# Side-chain swaps in a minibinder against artemin

The target was artemin from Passeriformes, possibly a single domain of the protein.

Target sequence: MLGDNVTTGSPGTAELTEDLLLRAERSPPGGKVRKGRKPSRSTRGRNCHIRNLMVKVRDLGLGFNSDEIVLFKYCSGSCHRARSNYDLTLGSLLRQQLITPGPQERVLSHPCCRPTRYEAVSFMDVENTWQTVEKLSAAECSCIG

Starting binder sequence: SNVEEVGEYLSKKERRRLKRVIREVLSEINVKDFKSFFELFKYVRKRMKKRYGVDLSPEVRLFIKLFLMEYLERLAEAAQ

Structure prediction before any mutation:
Amino acid sequence: MLGDNVTTGSPGTAELTEDLLLRAERSPPGGKVRKGRKPSRSTRGRNCHIRNLMVKVRDLGLGFNSDEIVLFKYCSGSCHRARSNYDLTLGSLLRQQLITPGPQERVLSHPCCRPTRYEAVSFMDVENTWQTVEKLSAAECSCIG
Amino acid sequence: SNVEEVGEYLSKKERRRLKRVIREVLSEINVKDFKSFFELFKYVRKRMKKRYGVDLSPEVRLFIKLFLMEYLERLAEAAQ
């Protein structure tokens, strides 16, 4: 019985949750008769895009002692619309349990929203030294994979 | 632009004042006389505080930095 691939921790939980959200989005709206409304306003924030955060240098976790705030940019959003036939097929095989990942096996059936370009961030520390951290902030975001 | 992203933390009135003061300071100097961005940034901060009474909160310091970066980028593009 060493070939048993029963997965107790459900390592595809994030994948299954994403798939359930996708299926819910395709479900009929339940008789909605809203007219003149553009749905793009409520759903645009879910696609892969760049987001901004003003953050204290001390909160970056890099060990700098500075009183400054920097603009940190990061990638956020879903890549479910960027799935290929590979992703869709793999997702189907996982849902059918024809692929049963082991406890340490991570299987992703979608691209990831990641930086395609980075930019440096500079600031002054408490000793008046100019610090430059390469590739700290995202400059562009896209679905990769 | 990066300067506009700071606008969520500074009022529209304060942003207009900061832009006007930075432009006044820039009109008094030749940026080519500075050895580095850091030296320019330090000078502009000091001048804004001493001459124009600007309070250099962390948000204001970020605004000045981003404004000066964009200003120099535009100057470099115009020299192309």
């Amino acid at each position: 019985m060493l070939g048993d691939n029963v997965t107790t921790g459900s390592p595809g939980t994030a994948e299954l949750t994403e798939d359930l959200l996708l299926r819910a989005e395709r479900s009929p709206p339940g008789g909605k008769v809203r007219k003149g409304r553009k749905p793009s306003r409520s759903t645009r924030g879910r696609n892969c895009h760049i987001r901004n955060l003003m953050v204290k240098v001390r909160d970056l976790g890099l060990g700098f002692n500075s009183d400054e705030i920097v603009l940190f940019k990061y990638c956020s959003g879903s890549c479910h619309r960027a799935r290929s036939n590979y992703d869709l097929t793999l997702g189907s095989l996982l849902r059918q349990q024809l692929i049963t990942p082991g406890p340490q096996e991570r299987v992703l059936s979608h691209p990831c929203c990641r930086p395609t370009r980075y930019e440096a961030v500079s600031f002054m520390d408490v000793e008046n030294t100019w610090q430059t951290v390469e590739k700290l902030s995202a400059a562009e975001c896209s679905c990769i994979g | 632009s990066n300067v506009e992203e700071v606008g969520e933390y500074l009022s529209k009135k304060e942003r207009r004042r900061l832009k006007r003061v930075i432009r006044e300071v820039l009109s008094e100097i030749n940026v080519k006389d500075f050895k580095s961005f850091f030296e320019l940034f330090k000078y502009v901060r000091k001048r804004m505080k001493k001459r124009y009474g600007v309070d250099l909160s962390p948000e204001v310091r970020l605004f000045i930095k981003l404004f000066l970066m964009e200003y120099l980028e535009r100057l470099a593009e115009a020299a192309q």

All structures and changes in binding described here were computed, and none was measured.

## F37Y + R45E + E59D + K65R

Making F37Y + R45E + E59D + K65R would probably compromise binding, so the starting design remained the incumbent, the best design so far. R45E removed a salt bridge to target E68, and the shorter D59 only grazed target I69. In a different pose, R65 paired with target E68 and Y37 kept the contact with target W130. The new ion pair apparently did not make up for the losses.

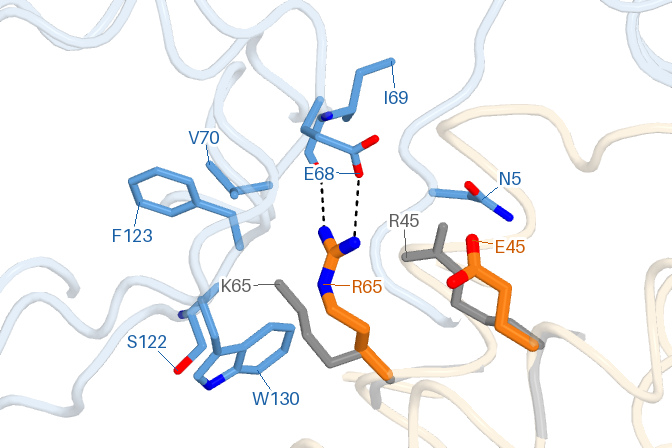
K65R and R45E near target E68, I69 and W130, with the old binder laid onto the new pose, old side chains gray, new ones orange and target residues blue. Dashes in these pictures mark polar contacts in a single prediction; the text goes by what most predictions agree on, which may be fewer bonds.

## Y9A + F38L + P58D + L62I

Y9A + F38L + P58D + L62I was predicted to be strongly affinity-reducing. In the incumbent, Y9 lay against target M54, F38 against target M124 and W130, and P58 and L62 against target I69. The variant could not be placed reliably on the target. Trimming two aromatic side chains and adding a charge beside an isoleucine plausibly eroded the nonpolar packing.

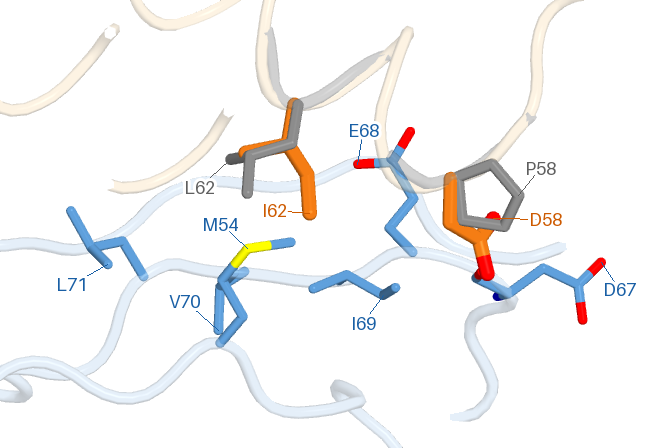
L62I and P58D in the incumbent's pose, with target M54, I69 and V70.

## Y9W + F38R + R61M + K65Y

With Y9W + F38R + R61M + K65Y, the modelled association deteriorated sharply, and no dependable pose emerged. Methionine could not reproduce the salt bridge from R61 to target E68, and F38R put a charge where a ring had covered target M124 and W130. Either could have contributed, as could the new bulk at binder positions 9 and 65.

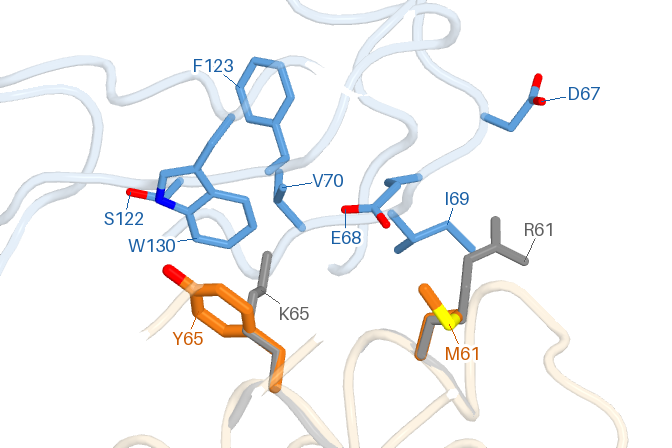
K65Y and R61M in the incumbent's pose, with target D67, E68 and S122.

## E5V + F38H + F41Y

The E5V + F38H + F41Y variant had stronger predicted binding than the incumbent and replaced it. V5 kept the contact with target N52 and added target L71. H38 and Y41 still rested on target W130, but their polar groups made hydrogen bonds unavailable to phenylalanine, to the target's N128 backbone and E68 respectively. As the pose shifted, binder K65 gained a salt bridge to target E68 and binder R61 lost one. Both added packing and hydrogen bonding may have helped, but no swap was tested alone.

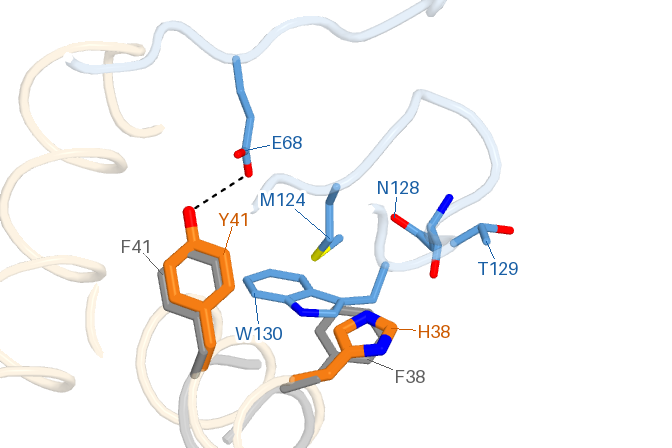
F38H and F41Y with target E68, M124, N128 and W130.

## N2D + V6Y + P58L + K65E

Introducing N2D + V6Y + P58L + K65E would probably compromise binding severely. The variant's placement was uncertain, leaving only the old contacts as a guide. K65E reversed a charge that had been paired with target E68, while tyrosine may have been too large for the space V6 occupied against target M54 and L71.

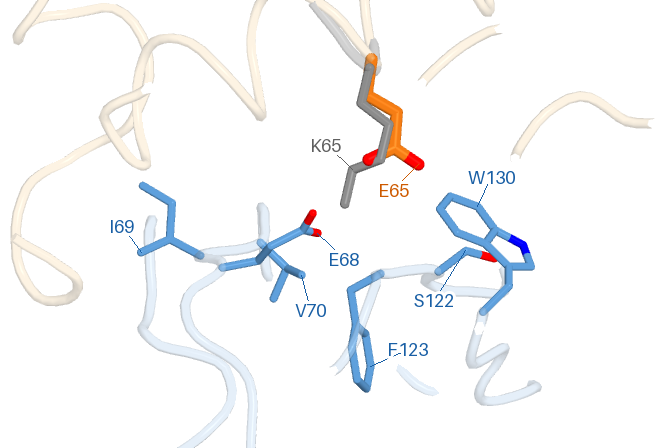
K65E in the incumbent's pose, with target E68, S122 and W130.

## V6L + R61E

The prediction classed V6L + R61E as strongly affinity-reducing and gave no trustworthy pose. R61 had donated a hydrogen bond to the backbone of target D67. Glutamate could not do so, and would bring negative charge toward target D67 and E68. Leucine, though chemically similar to valine, may also have crowded target M54 and L71.

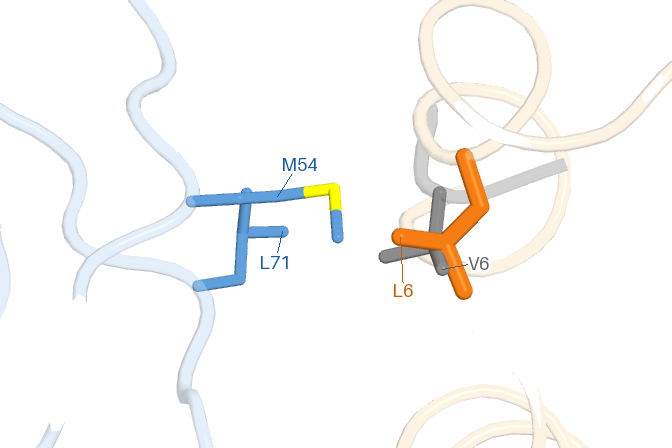
V6L in the incumbent's pose, with target M54 and L71.

## V5S + Y9S + H38W + R61Y

With V5S + Y9S + H38W + R61Y, the predicted association became far weaker, and the binding geometry was unresolved. The serines offered little nonpolar surface where V5 had met target L71 and Y9 had met target M54. The other swaps replaced residues that had bonded to the target backbone at N128 and D67, so several anchors were probably disturbed at once.

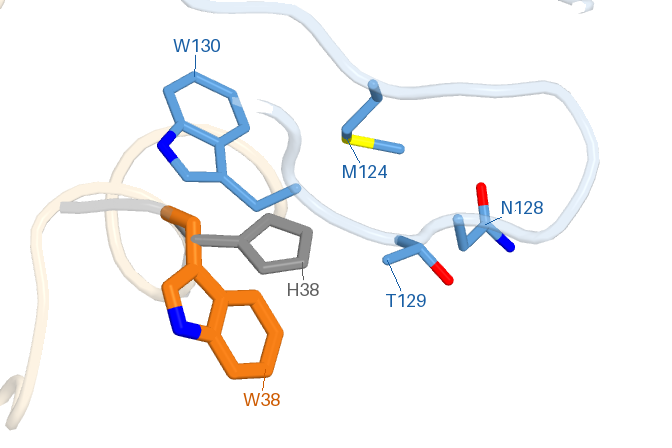
H38W in the incumbent's pose, with target M124, N128 and W130.

## R61L + K65I

Computed binding of the R61L + K65I variant was far weaker than that of the incumbent, with no reliable placement. R61 and K65 had made hydrogen bonds to the target backbone at D67 and S122, and K65 had also paired with target E68. Aliphatic side chains could supply none of these interactions, which suggested that this acidic loop and the nearby backbone needed some polar partner.

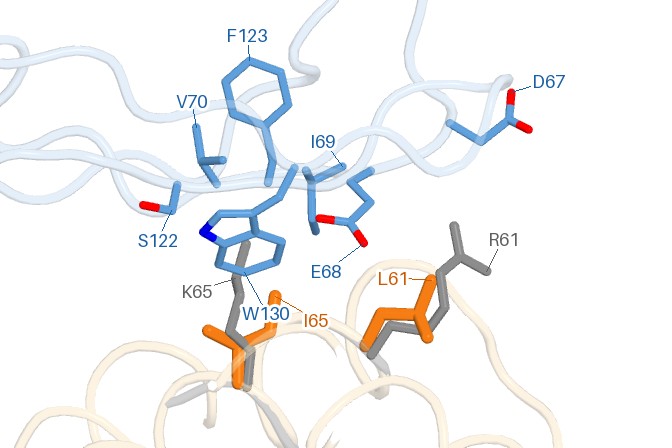
K65I and R61L in the incumbent's pose, with target D67, E68 and S122.

## V5M + Y9F + F37K

If V5M + Y9F + F37K were made, binding would probably suffer. M5 extended to target K73 and F9 stayed on target M54, but K37 gave up the contact F37 had made with target W130. The pose shifted, separating binder V6 from target M54. These losses may have outweighed the gains, which included binder L18 meeting target L20.

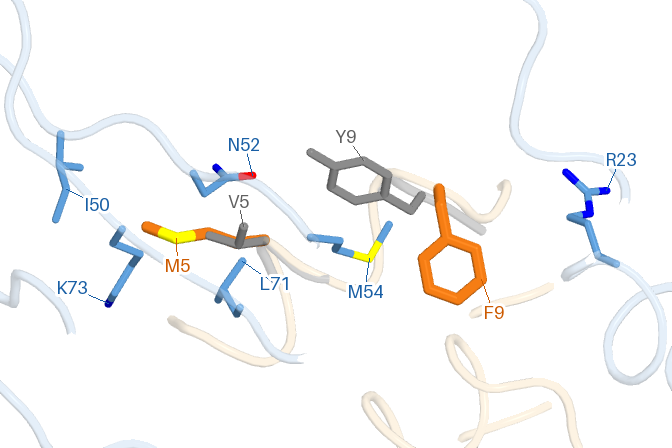
Y9F and V5M with target N52, M54, L71 and K73.

## Y9F + Y41E + L62N + K65E

Y9F + Y41E + L62N + K65E was computed to be strongly affinity-reducing, and the complex was poorly defined. L62 had sat against target M54, I69 and V70, a hydrophobic cluster ill suited to the amide of asparagine. Y41 and K65 had both bonded to target E68, so two glutamates in their place probably turned attraction into repulsion.

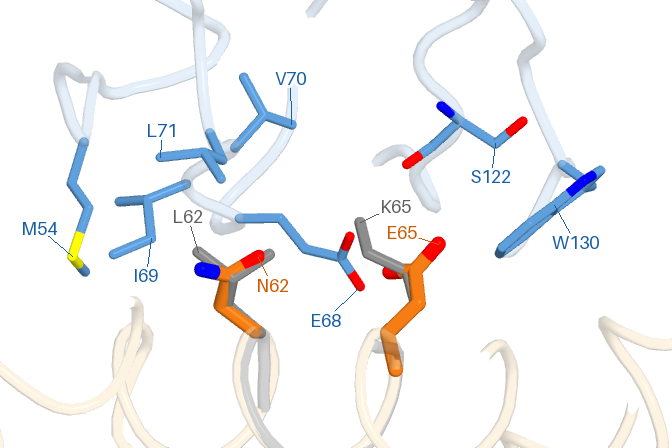
K65E and L62N in the incumbent's pose, with target M54, E68, I69 and V70.

## N2L + F37V + L62M

With N2L + F37V + L62M, the modelled association worsened greatly, and the binder adopted a different pose. L2 could not keep the hydrogen bond from N2 to target K73 and only skimmed the surface. The small V37 had no lasting contact with target W130. M62 retained target M54 and I69 but lost V70, hinting that shape mattered here as well as hydrophobicity.

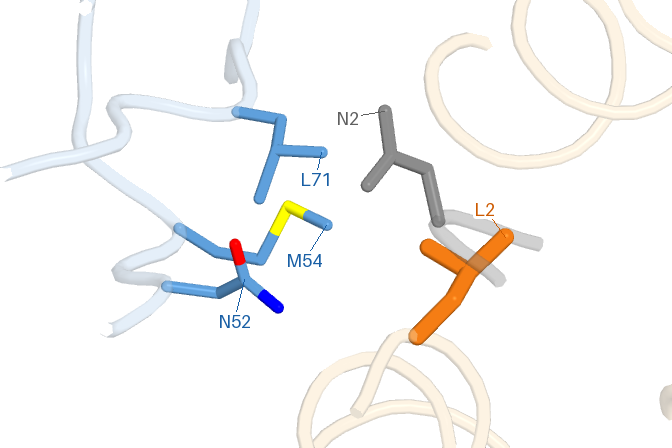
N2L with target N52, M54 and L71.

## N2K + V5I + R45K + E59N

The N2K + V5I + R45K + E59N variant was expected to bind more weakly than the incumbent. K2 formed a salt bridge with target E119 but sat close to the like charge of target K73. I5 lost target L71, K45 did not maintain arginine's salt bridge to target E68, and N59 hardly reached target M54 and I69. The shifted pose also broke the bond from H38 to the target N128 backbone, so one new ion pair came with widespread loosening.

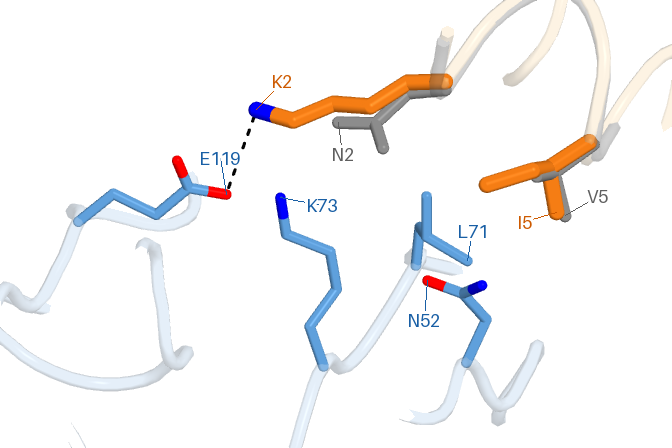
N2K and V5I with target N52, L71, K73 and E119.

## R45V + P58I + R61S

Making R45V + P58I + R61S would probably impair binding severely. I58 still lay against target I69, but V45 and S61 made no persistent contact where the arginines had engaged target E68 and D67. In the shifted pose, binder H38 and Y41 lost their hydrogen bonds and binder K42 left target M124. Releasing the acidic loop may have unsettled the neighboring interface.

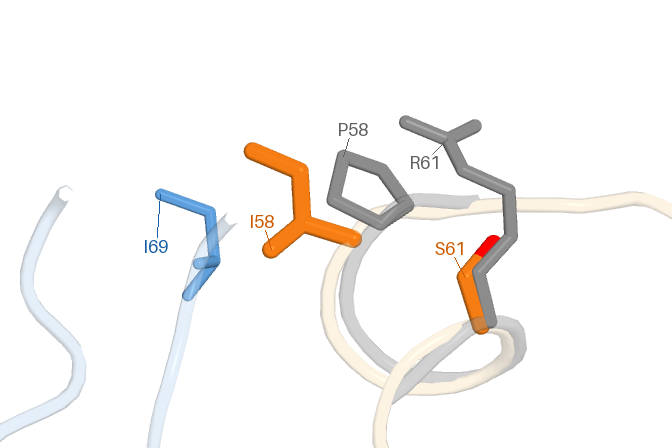
P58I and R61S with target I69.

## Y9N + P58Y

The prediction marked Y9N + P58Y as strongly affinity-reducing, without a credible pose. Asparagine lacked the broad ring that Y9 had laid on target M54, and tyrosine needed much more room than P58 had taken beside target I69. Lost packing, crowding or both could account for the result.

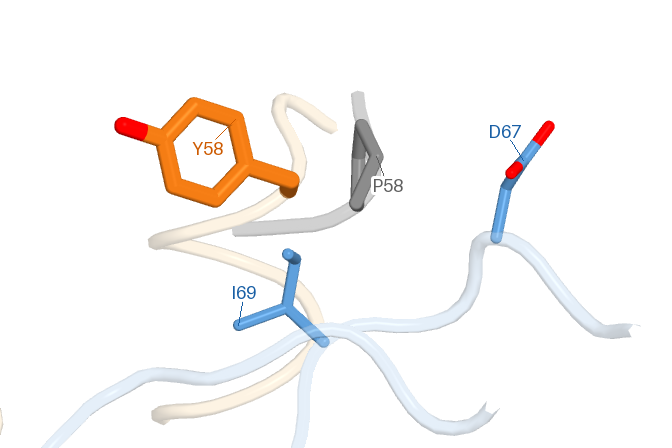
P58Y with target D67 and I69.

## S36E + M69E

With S36E + M69E, the predicted association improved, and the variant became the incumbent. Neither binder position, 36 in a loop or 69 in helix 4, had a stable target contact before or after. The pose shifted, restoring the salt bridge from R61 to target E68, while V5 and V6 lost target L71 and H38 lost target M124. These mixed changes did not clearly explain the gain.

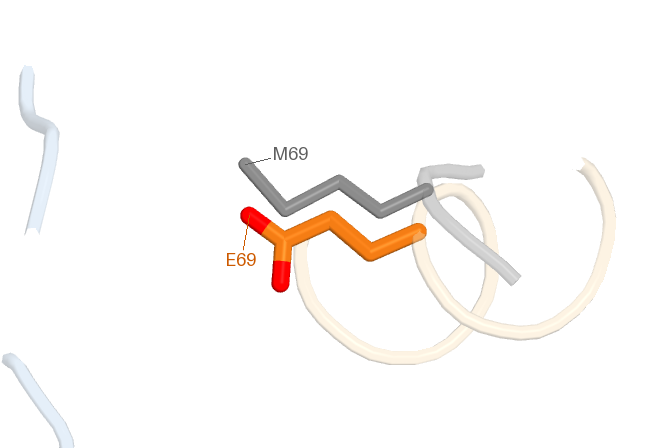
M69E on the binder, with no target residue close enough to be drawn.

## E59K + K65T

Predicted binding of the E59K + K65T variant was far weaker than that of the new incumbent, and its position on the target was uncertain. E59 had rested on target I69, while K65 had touched target W130 and bonded to the target S122 backbone. Threonine was probably too short to keep that bond, but the old contacts alone did not establish the cause.

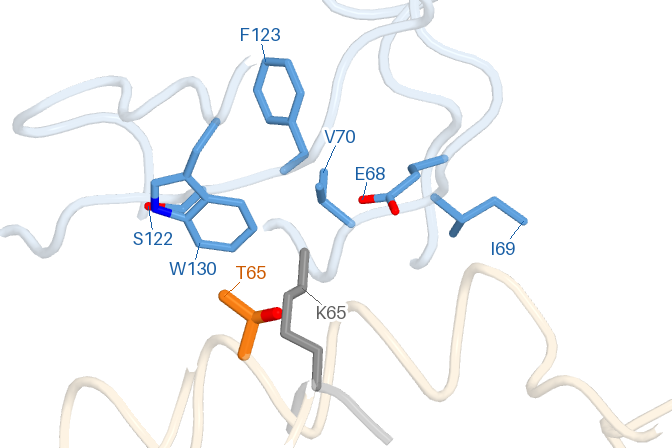
K65T in the incumbent's pose, with target E68, S122 and W130.

## V3A + K13R + E59K + K65T

If V3A + K13R + E59K + K65T were made, binding would probably improve, and all four swaps were carried forward. K59 lay against target M54 and I69, and T65 kept target W130 without the bond to target S122. As the pose shifted, N2 gained a hydrogen bond to target E119, V5 and V6 regained target L71, and Y41 lost its bond to target E68.

Only V3A + K13R distinguished this variant from the preceding one, yet neither position, in helices 1 and 2, contacted the target steadily. The pair may have acted indirectly on how the helices sat, although the contacts did not reveal a mechanism.

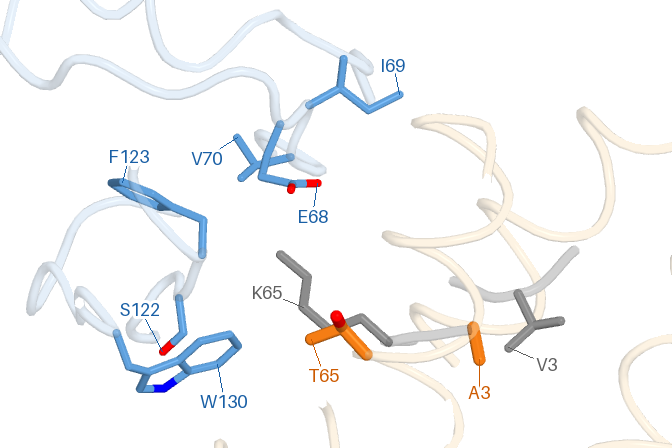
K65T and V3A, with target E68, S122 and W130 drawn.

## The final design and what artemin favors

The best design overall carried V3A + E5V + K13R + S36E + F38H + F41Y + E59K + K65T + M69E. It was predicted to bind far better than the starting design, through a confidently modelled interface.

Final binder sequence: SNAEVVGEYLSKRERRRLKRVIREVLSEINVKDFKEFHELYKYVRKRMKKRYGVDLSPKVRLFITLFLEEYLERLAEAAQ

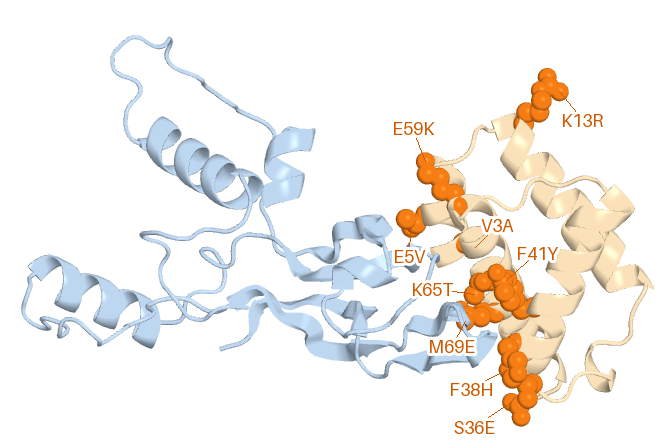
The final complex, with the target pale blue, the binder pale orange and side chains that differ from the start as orange spheres.

The predictions favored close nonpolar packing on the target strands bearing M54, I69, V70 and L71. The binder supplied valines at 5 and 6, tyrosine at 9, a compact proline at 58 and leucine at 62. Around target W130, they favored rings at binder positions 37, 38 and 41, with phenylalanine, histidine and tyrosine in the best design. The preferred polar partners were a neutral N2, bonded to target K73 and E119, and R61 at the acidic target loop of D67 and E68. Binder R45 was also retained, though its salt bridge was absent from the final interface. Binder K59 and T65 were favored only alongside V3A + K13R.

The predictions disfavored variants that placed acids near target E68, removed binder R61, stripped the rings from binder positions 9 or 37, enlarged positions 6 or 58, or replaced L62. Because every variant combined swaps, these preferences were inferred from groups of changes and may depend on the surrounding sequence.